# Swapping residues in a minibinder for a nucleotidyltransferase family protein

The target is a nucleotidyltransferase family protein from Eisenbacteria bacterium.

Target sequence: MSDPGTGVDATDSPPLEPLLEVVRILERQGIAVALGGSGLLSALGLAHRVRDWDLTTDLDLAAISAALESYRSQSFGPDGIHADHKVVIPDHGIEVICGFAFQTPHGVVRIPTALTGRWKGVPLGSPEAWGVAYALMGRAEKSELLLDHLARQGADRGIVDRLLREPLPDAIAERLKRLPQSVATSPPGSRPTSSNL

Starting binder: KRELLKKKEVEYKGVTVTILRYKDGTYEYEFIHKKRDYKANSPYPTAREVIKMFLDMLKKYLGFDDDDDLDLFDFDELEN

Predicted complex (target, then binder):
């Protein structure tokens, strides 16, 4: 019986090394990708189980299929909720979301691939972006995990401003506007409690 | 660029799947369901394996019953 690891864990996650290889292949070709989904939640300490590794990219399906041509893969296009294409590599539990986007009654909401750091060598995606994405998927619990995390840690103003340019539902947009900003963007001398109003 | 050897359309539970066989001995599938396109991309080494992926796509993403219908397919025809 072994201890669970500090990352994922332990027992139900796909191996990390094939994910690292996919990332390396894409990055060598100048293709930016970022970890999202339950992998992002796990990297932030907000979830215990990763069934699949989800990556996003702003490039289209054709570019990603070409870059990953040596892998056995499946792909599928938009449905009634998603406006993106996805390439899946079932042998390794890896999914690449190409042009992450959602159909809404008010238009297509595009979710940018924004890199916020690295986790175990994997480029890490944006909790701001995925907080919105999960809300648009109707996955309120996962959306709230990320948005509560940001309420504690502060949100990146640039990423929030980018998301607010999309045709977001009012509730999601208002929630983003209320998130605290990273301390690094605050003027000197600002007190966190000055916003008690 | 791989050279296509053969295409075969197969009907299964109202879905018309196209099985593509390439001269390098690999297989793909493609189909359209409710106006959306679905594909398995090479290099799948046998027709049996690519049909497994088609059935898994139907079950995992399209809500089809978890029937084990693999043996309903004529693999000799697909591979010759």
């Amino acid at each position: 019986m072994s201890d669970p690891g500090t990352g994922v864990d332990a027992t139900d996650s796909p191996p990390l090394e094939p994910l690292l290889e996919v990332v390396r292949i894409l990055e060598r070709q100048g293709i930016a990708v970022a970890l999202g989904g339950s992998g992002l939640l796990s990297a932030l300490g907000l979830a215990h189980r990763v069934r699949d590794w989800d990556l996003t990219t702003d490039l289209d399906l054709a570019a990603i299929s070409a870059a990953l041509e040596s892998y056995r893969s499946q792909s599928f296009g938009p449905d009634g909720i998603h406006a993106d294409h996805k390439v899946v590599i079932p042998d390794h539990g890896i999914e690449v979301i190409c042009g992450f986007a959602f159909q809404t009654p008010h238009g297509v909401v595009r979710i940018p691939t924004a890199l916020t750091g690295r986790w175990k060598g994997v480029p890490l995606g944006s909790p701001e972006a995925w907080g919105v994405a999960y809300a648009l998927m109707g996955r309120a619990e996962k959306s709230e995990l990320l948005l509560d995390h940001l309420a504690r840690q502060g949100a990146d103003r640039g990423i929030v401003d980018r998301l607010l340019r999309e045709p977001l539902p009012d509730a999601i947009a208002e929630r983003l506007k209320r998130l605290p900003q990273s301390v690094a963007t605050s003027p000197p001398g600002s007190r966190p409690t000055s916003s008690n109003l | 660029k791989r050279e296509l050897l053969k295409k075969k359309e197969v009907e299964y539970k109202g879905v018309t799947v196209t099985i593509l066989r390439y001269k390098d001995g690999t297989y793909e599938y493609e189909f359209i369901h409710k106006k959306r396109d679905y594909k398995a991309n090479s290099p799948y080494p046998t027709a049996r394996e690519v049909i497994k992926m088609f059935l898994d796509m139907l079950k995992k993403y399209l809500g089809f019953d978890d029937d084990d219908d693999l043996d309903l397919f004529d693999f000799d025809e697909l591979e010759n």

Every structure and binding outcome here is computed, and none has been measured in an experiment.

## The binder's third and fourth strands

Say we engineer R36H into the binder. Gain, loss, or no real change in binding? R36 sits on the fourth strand, and its contacts are unknown because the starting design has no reliable placement on the target.

Prediction: no real change. The histidine version is just as hard to place, so the starting design remains the reference, the best design so far.

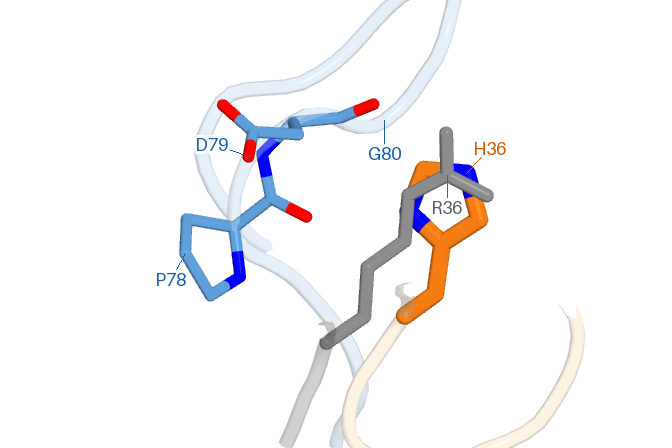
R36H near target P78, D79 and G80, with the old side chain gray, the new one orange and target residues blue. In every panel, a dashed line is a polar contact in that particular model; the text goes by what most predictions agree on, which may be fewer bonds.

Should we prioritize Y29D/K39Q/Y61F? These binder residues lie on the third strand, fourth strand and helix, respectively, with no known contacts.

Prediction: no, binding falls. Neither design docks convincingly, so contacts cannot explain the drop.

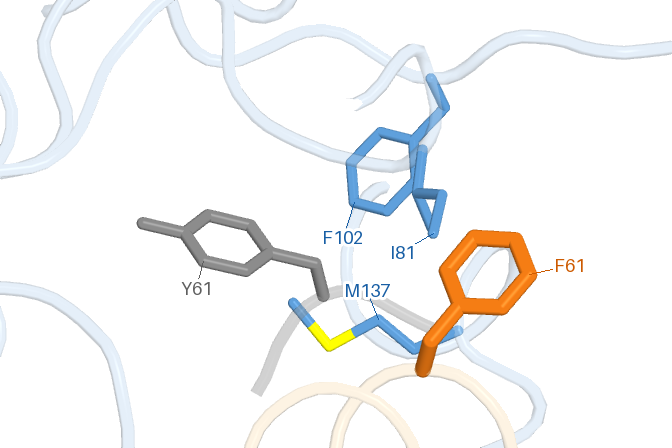
Y61F near target I81, F102 and M137, with the old binder laid onto the new pose.

Consider E3K/Y38F. Does it raise, lower, or preserve binding? Binder E3 is in a loop and Y38 is on the fourth strand, neither with an established partner.

Prediction: it raises binding greatly, and this candidate becomes the reference. The binder now docks with confidence, its fourth strand pairing with the target's backbone. F38 rests against target F76, while K3 makes no lasting contact. That points toward the phenylalanine, though this candidate alone cannot separate the swaps.

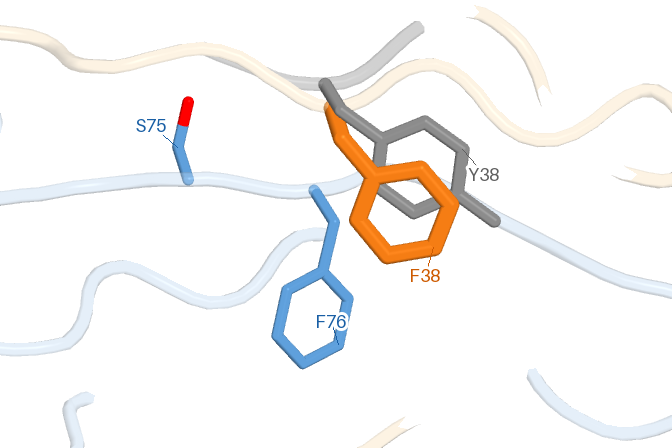
Y38F beside target S75 and F76.

In what direction, if any, would Y29F/K39R/F54K move binding? Binder Y29 hydrogen-bonds to and leans on target Q74, K39 pairs its backbone with target S75, and helix residue F54 grazes target Q74.

Prediction: sharply downward. The docking is no longer reliable. Losing the tyrosine hydroxyl or putting a charge at a hydrophobic helix position could each be responsible.

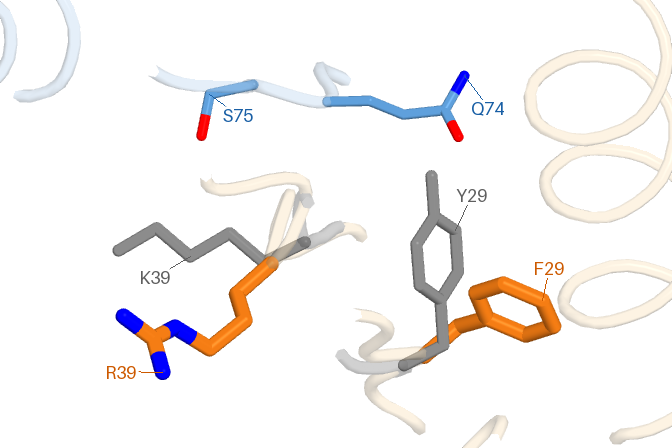
K39R and Y29F near target Q74 and S75, with the variant laid onto the earlier design's pose.

Does D37F leave the target bound more firmly than the reference does? Binder D37 forms a backbone hydrogen bond with target G77.

Prediction: no, far less firmly. F37 only brushes target S75, F76 and G77. The backbone bond disappears, and binder R36 loses its packing on target F76 and its salt bridge to target D79. The bulky ring probably unsettles this end of the strand pairing.

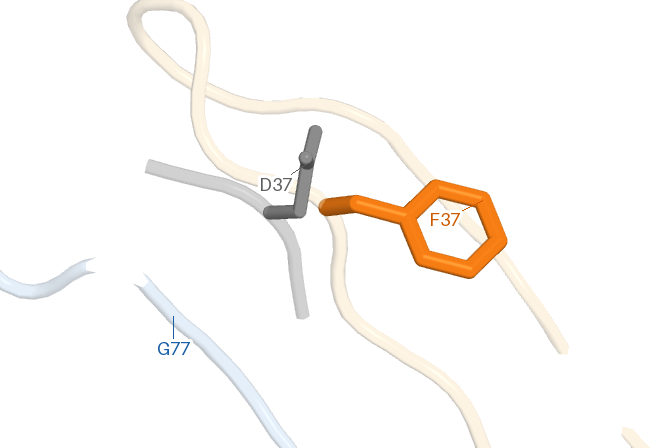
D37F beside target G77.

## Around target Q74 and F76

Say we build M53A/F54Y/Y61F into the binder's helix. Gain, loss, or no real change? M53 grazes target Q74 and P90, and F54 grazes target Q74. Y61 lies against target F76 and E95, hydrogen-bonding to the latter.

Prediction: loss. A53 and Y54 still skim target Q74, and F61 keeps target F76 but lets go of E95. The missing hydroxyl is a plausible cause, although the other swaps may contribute.

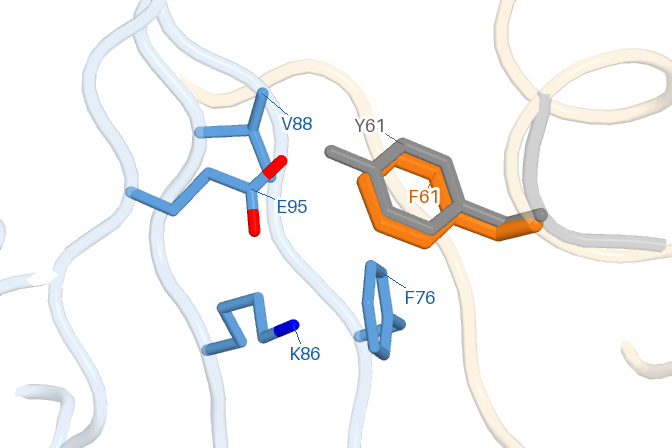
Y61F among target F76, K86, V88 and E95.

Should we prioritize Y29S? Binder Y29 offers target Q74 both a ring and a hydrogen bond.

Prediction: no, binding falls. Serine keeps a hydroxyl but appears too short to reach the target. Elsewhere, binder N41 stops packing on target Q74, K60 loses its salt bridge to target D52, and Y44 replaces S42 in bonding to the backbone of target S73.

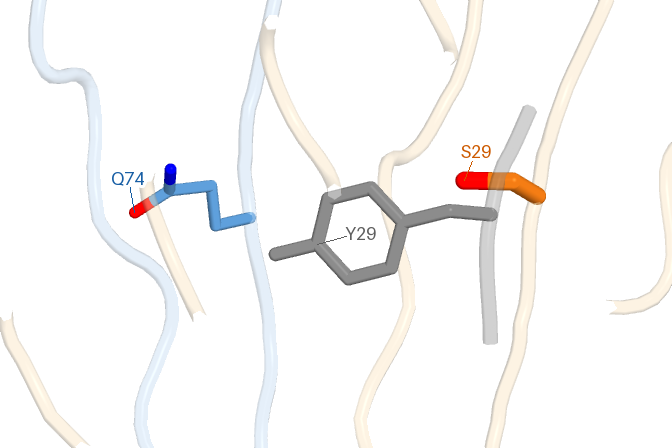
Y29S near target Q74.

Consider M57T. Does it raise, lower, or preserve binding? M57 extends from the binder's helix onto target Q74 and F76.

Prediction: it lowers binding. T57 touches both residues and even adds a hydrogen bond to target Q74. However, binder Y29 stops packing on that glutamine, K60 loses its salt bridge to target E95, and R36 leaves target P78 and nears the like-charged target K86. Long, flexible methionine seems to fit better than short, branched threonine.

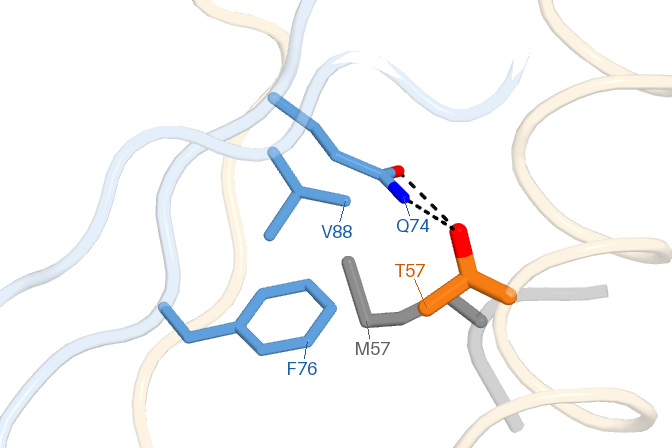
M57T among target Q74, F76 and V88.

## The paired strand and its neighbors

Which way, if any, would K39V/P43G/M53A move binding? Binder K39 pairs with the backbone of target S75, loop residue P43 has no persistent contact, and M53 skims target Q74 and P90.

Prediction: upward, and all three swaps enter the reference. V39 keeps the backbone bond, G43 makes no regular contact, and A53 grazes target Q74. Valine favors strands and might steady the pairing, but no new contact explains the gain or singles out a swap.

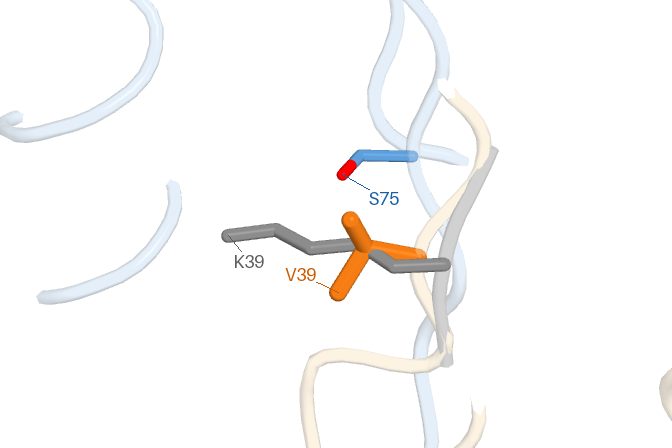
K39V beside target S75.

Would R36W/V39T/P45E hold the target more firmly? Binder R36 lies across target F76, P78 and D79, bonds to the backbone of G77 and forms a salt bridge with D79. Binder V39 pairs with target S75, and P45 brushes target R72.

Prediction: no, less firmly. W36 shifts to target D79 and I81, bonding to the backbone of D79. T39 adds a hydrogen bond to target S75, and E45 finds no stable partner. Binder S42 trades target R72 and S73 for the backbone of E69. Losing arginine's charge and contacts may outweigh the additions, though the swaps are not tested separately.

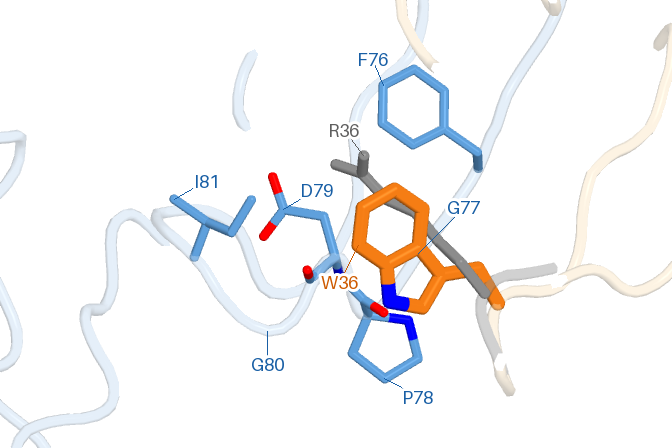
R36W beside the target stretch from F76 to I81.

Say we introduce F38Y. Gain, loss, or no real change? Binder F38 rests on target F76.

Prediction: a large loss. Y38 still meets target F76, but binder S42 comes off target R72 and K60 loses its salt bridge to target E95. The added hydroxyl is probably costly in a hydrophobic spot. This reversal supports Y38F as the main source of the earlier E3K/Y38F gain.

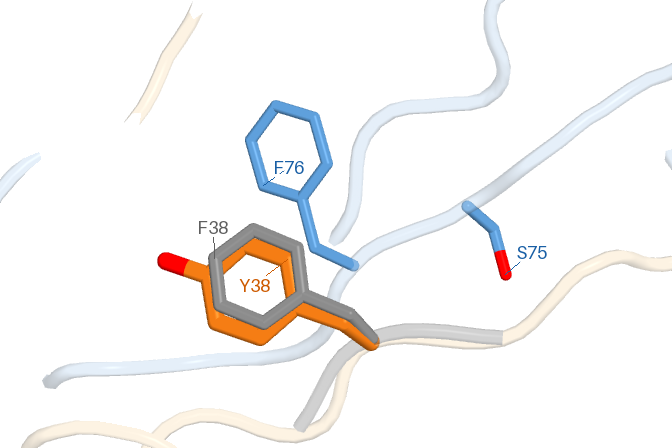
F38Y beside target S75 and F76.

Should we prioritize Y29R/K35R? Binder Y29 packs against and bonds to target Q74, while loop residue K35 has no consistent contact.

Prediction: no, binding falls steeply. The candidate cannot be placed with confidence. Position 29 is the likelier culprit, since every candidate replacing its tyrosine has fared worse, but K35R is not ruled out.

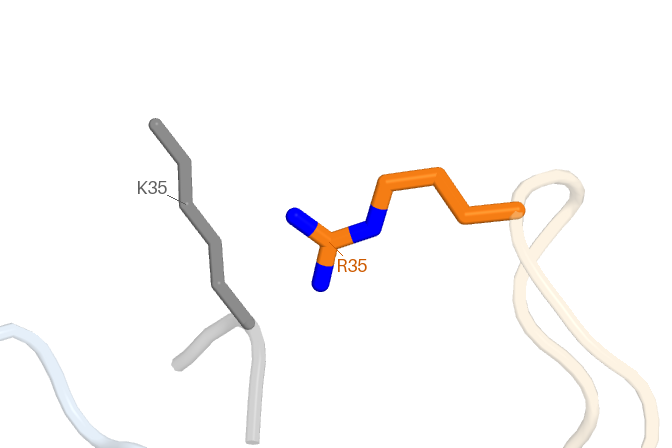
K35R with the variant laid onto the earlier design's pose and no target residue close enough to draw.

## The rim and the supporting fold

Consider E28Q. Does it raise, lower, or preserve binding? E28, on the binder's third strand, has no lasting contact with the target.

Prediction: it raises binding, giving a new reference. Q28 also stays clear of the target, and binder S42 loses its contacts with target Y71 and R72. The contacts do not explain the gain, though removing a negative charge might help indirectly.

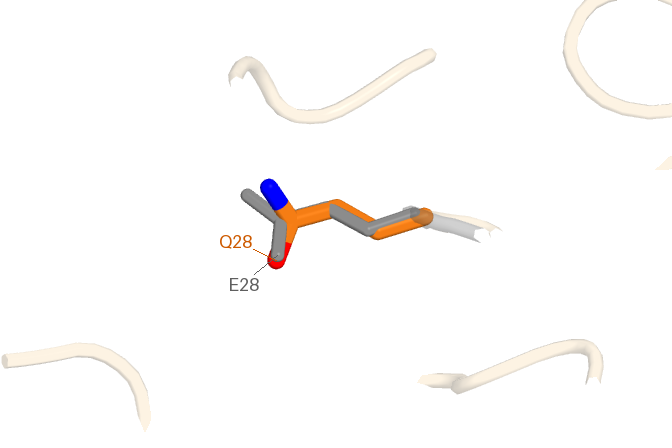
E28Q, with no target residue close enough to draw.

In what direction, if any, would F54M move binding? Binder F54 makes only glancing contact with target Q74.

Prediction: downward. M54 grazes the same residue. Binder S42 gains a bond to the backbone of target Y71, while R36 loses its bond to target G77. Phenylalanine may support the fold in a way that methionine, and perhaps the earlier lysine and tyrosine, cannot.

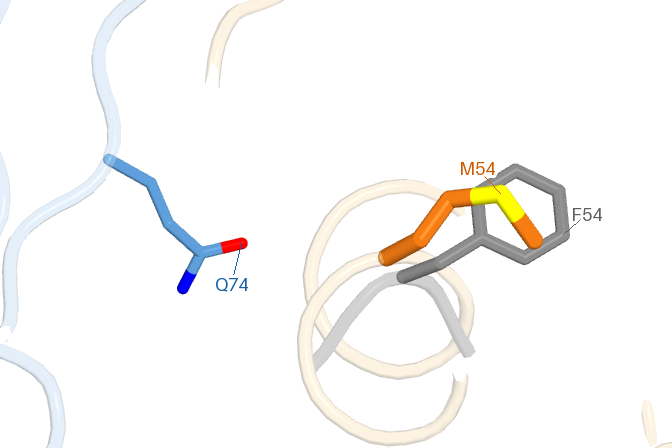
F54M near target Q74.

Does D37F/N41L grip the target more firmly than the reference? Binder D37 pairs with target G77. Loop residue N41 pairs with the backbone of target S73, makes further hydrogen bonds to S73 and S75, and packs on S73 and Q74.

Prediction: no, far less firmly. No dependable docking remains. Leucine cannot make asparagine's side-chain hydrogen bonds, but D37F was already very damaging alone, so the cost of N41L is uncertain.

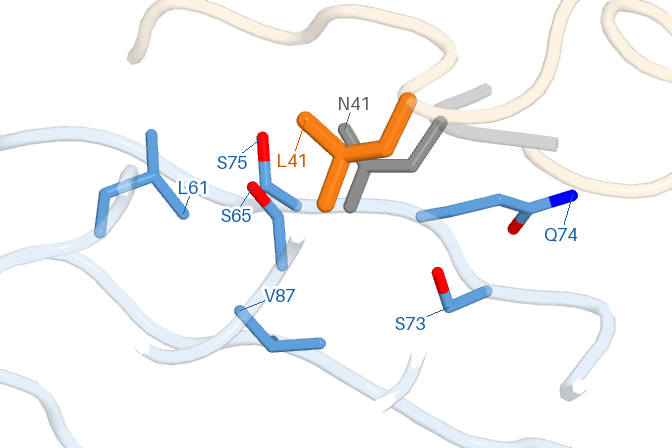
N41L among target L61, S65, S73, Q74, S75 and V87.

Say we make F31A. Gain, loss, or no real change? F31, on the binder's third strand, has no sustained contact with the target.

Prediction: loss. A31 makes none either. Binder S42 picks up target Y71 and R72, but E49 loses its salt bridge to target R72. Removing a large ring may loosen the binder's core.

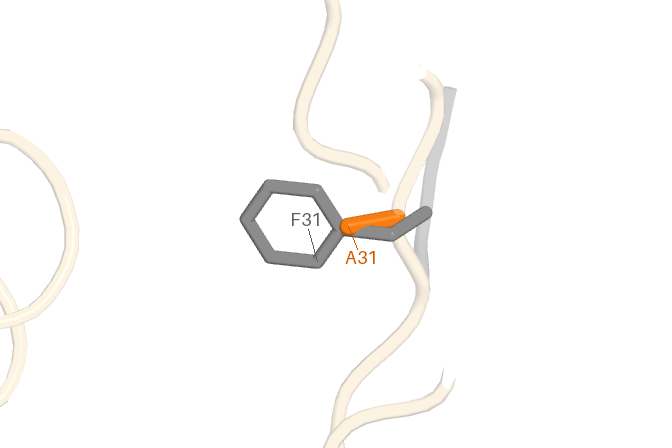
F31A, with no target residue close enough to draw.

Should we prioritize L55V/L62A? Both leucines belong to the binder's helix, and neither regularly touches the target.

Prediction: no, binding falls. The smaller residues also stay off the target. Binder S42 gains target Y71 and R72, while R36 loses its bond to target G77. Poorer internal packing is a possible cause.

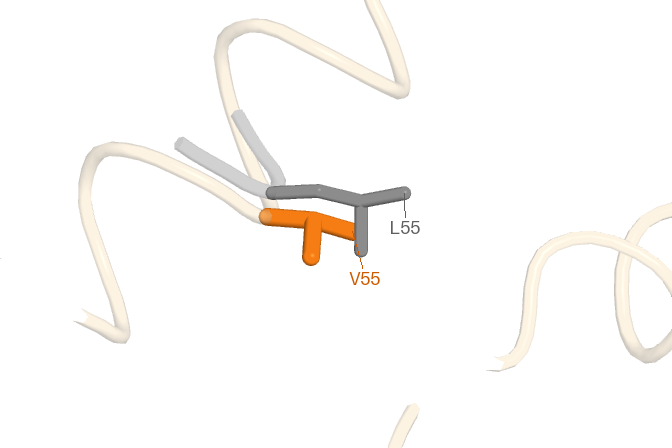
L55V, with no target residue close enough to draw.

## The whole interface

The best design carries E3K/E28Q/Y38F/K39V/P43G/M53A. It is predicted to bind far better than the start, with a confidently modelled interface.

Final binder: KRKLLKKKEVEYKGVTVTILRYKDGTYQYEFIHKKRDFVANSGYPTAREVIKAFLDMLKKYLGFDDDDDLDLFDFDELEN

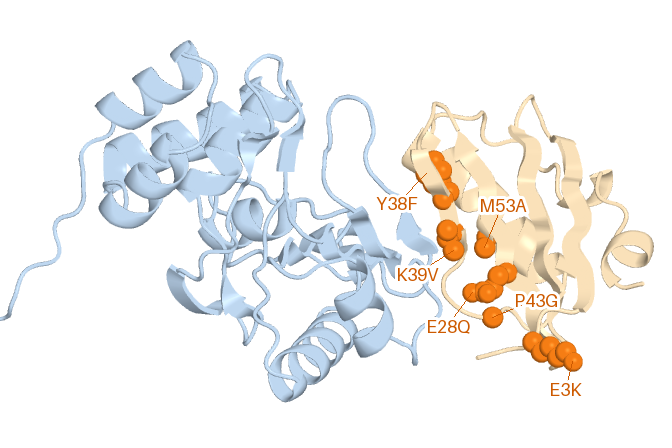
The final complex, with the target pale blue, the binder pale orange and side chains that differ from the start as orange spheres.

The predictions favor a binder that pairs with the target's exposed strand edge, with binder D37, V39 and N41 meeting the backbone of target G77, S75 and S73. Small polar residues suit binder positions 37 and 41, and strand-forming valine suits 39.

Over target Q74 and F76, they favor phenylalanine at binder position 38, a long hydrophobic methionine at 57, and tyrosines at 29 and 61, whose hydroxyls can reach target Q74 and E95. Salt bridges line the rim, joining binder R36, E49 and K60 to target D79, R72 and D52. Behind the contact surface, the predictions prefer neutral glutamine at binder position 28 and full-sized hydrophobic residues at 31, 54, 55 and 62.

The swaps to avoid, by these predictions, are a hydroxyl on the ring at binder position 38, phenylalanine at 37, replacements for Y29, and those that trim the likely core or add one hydrogen bond at the cost of the surrounding fit.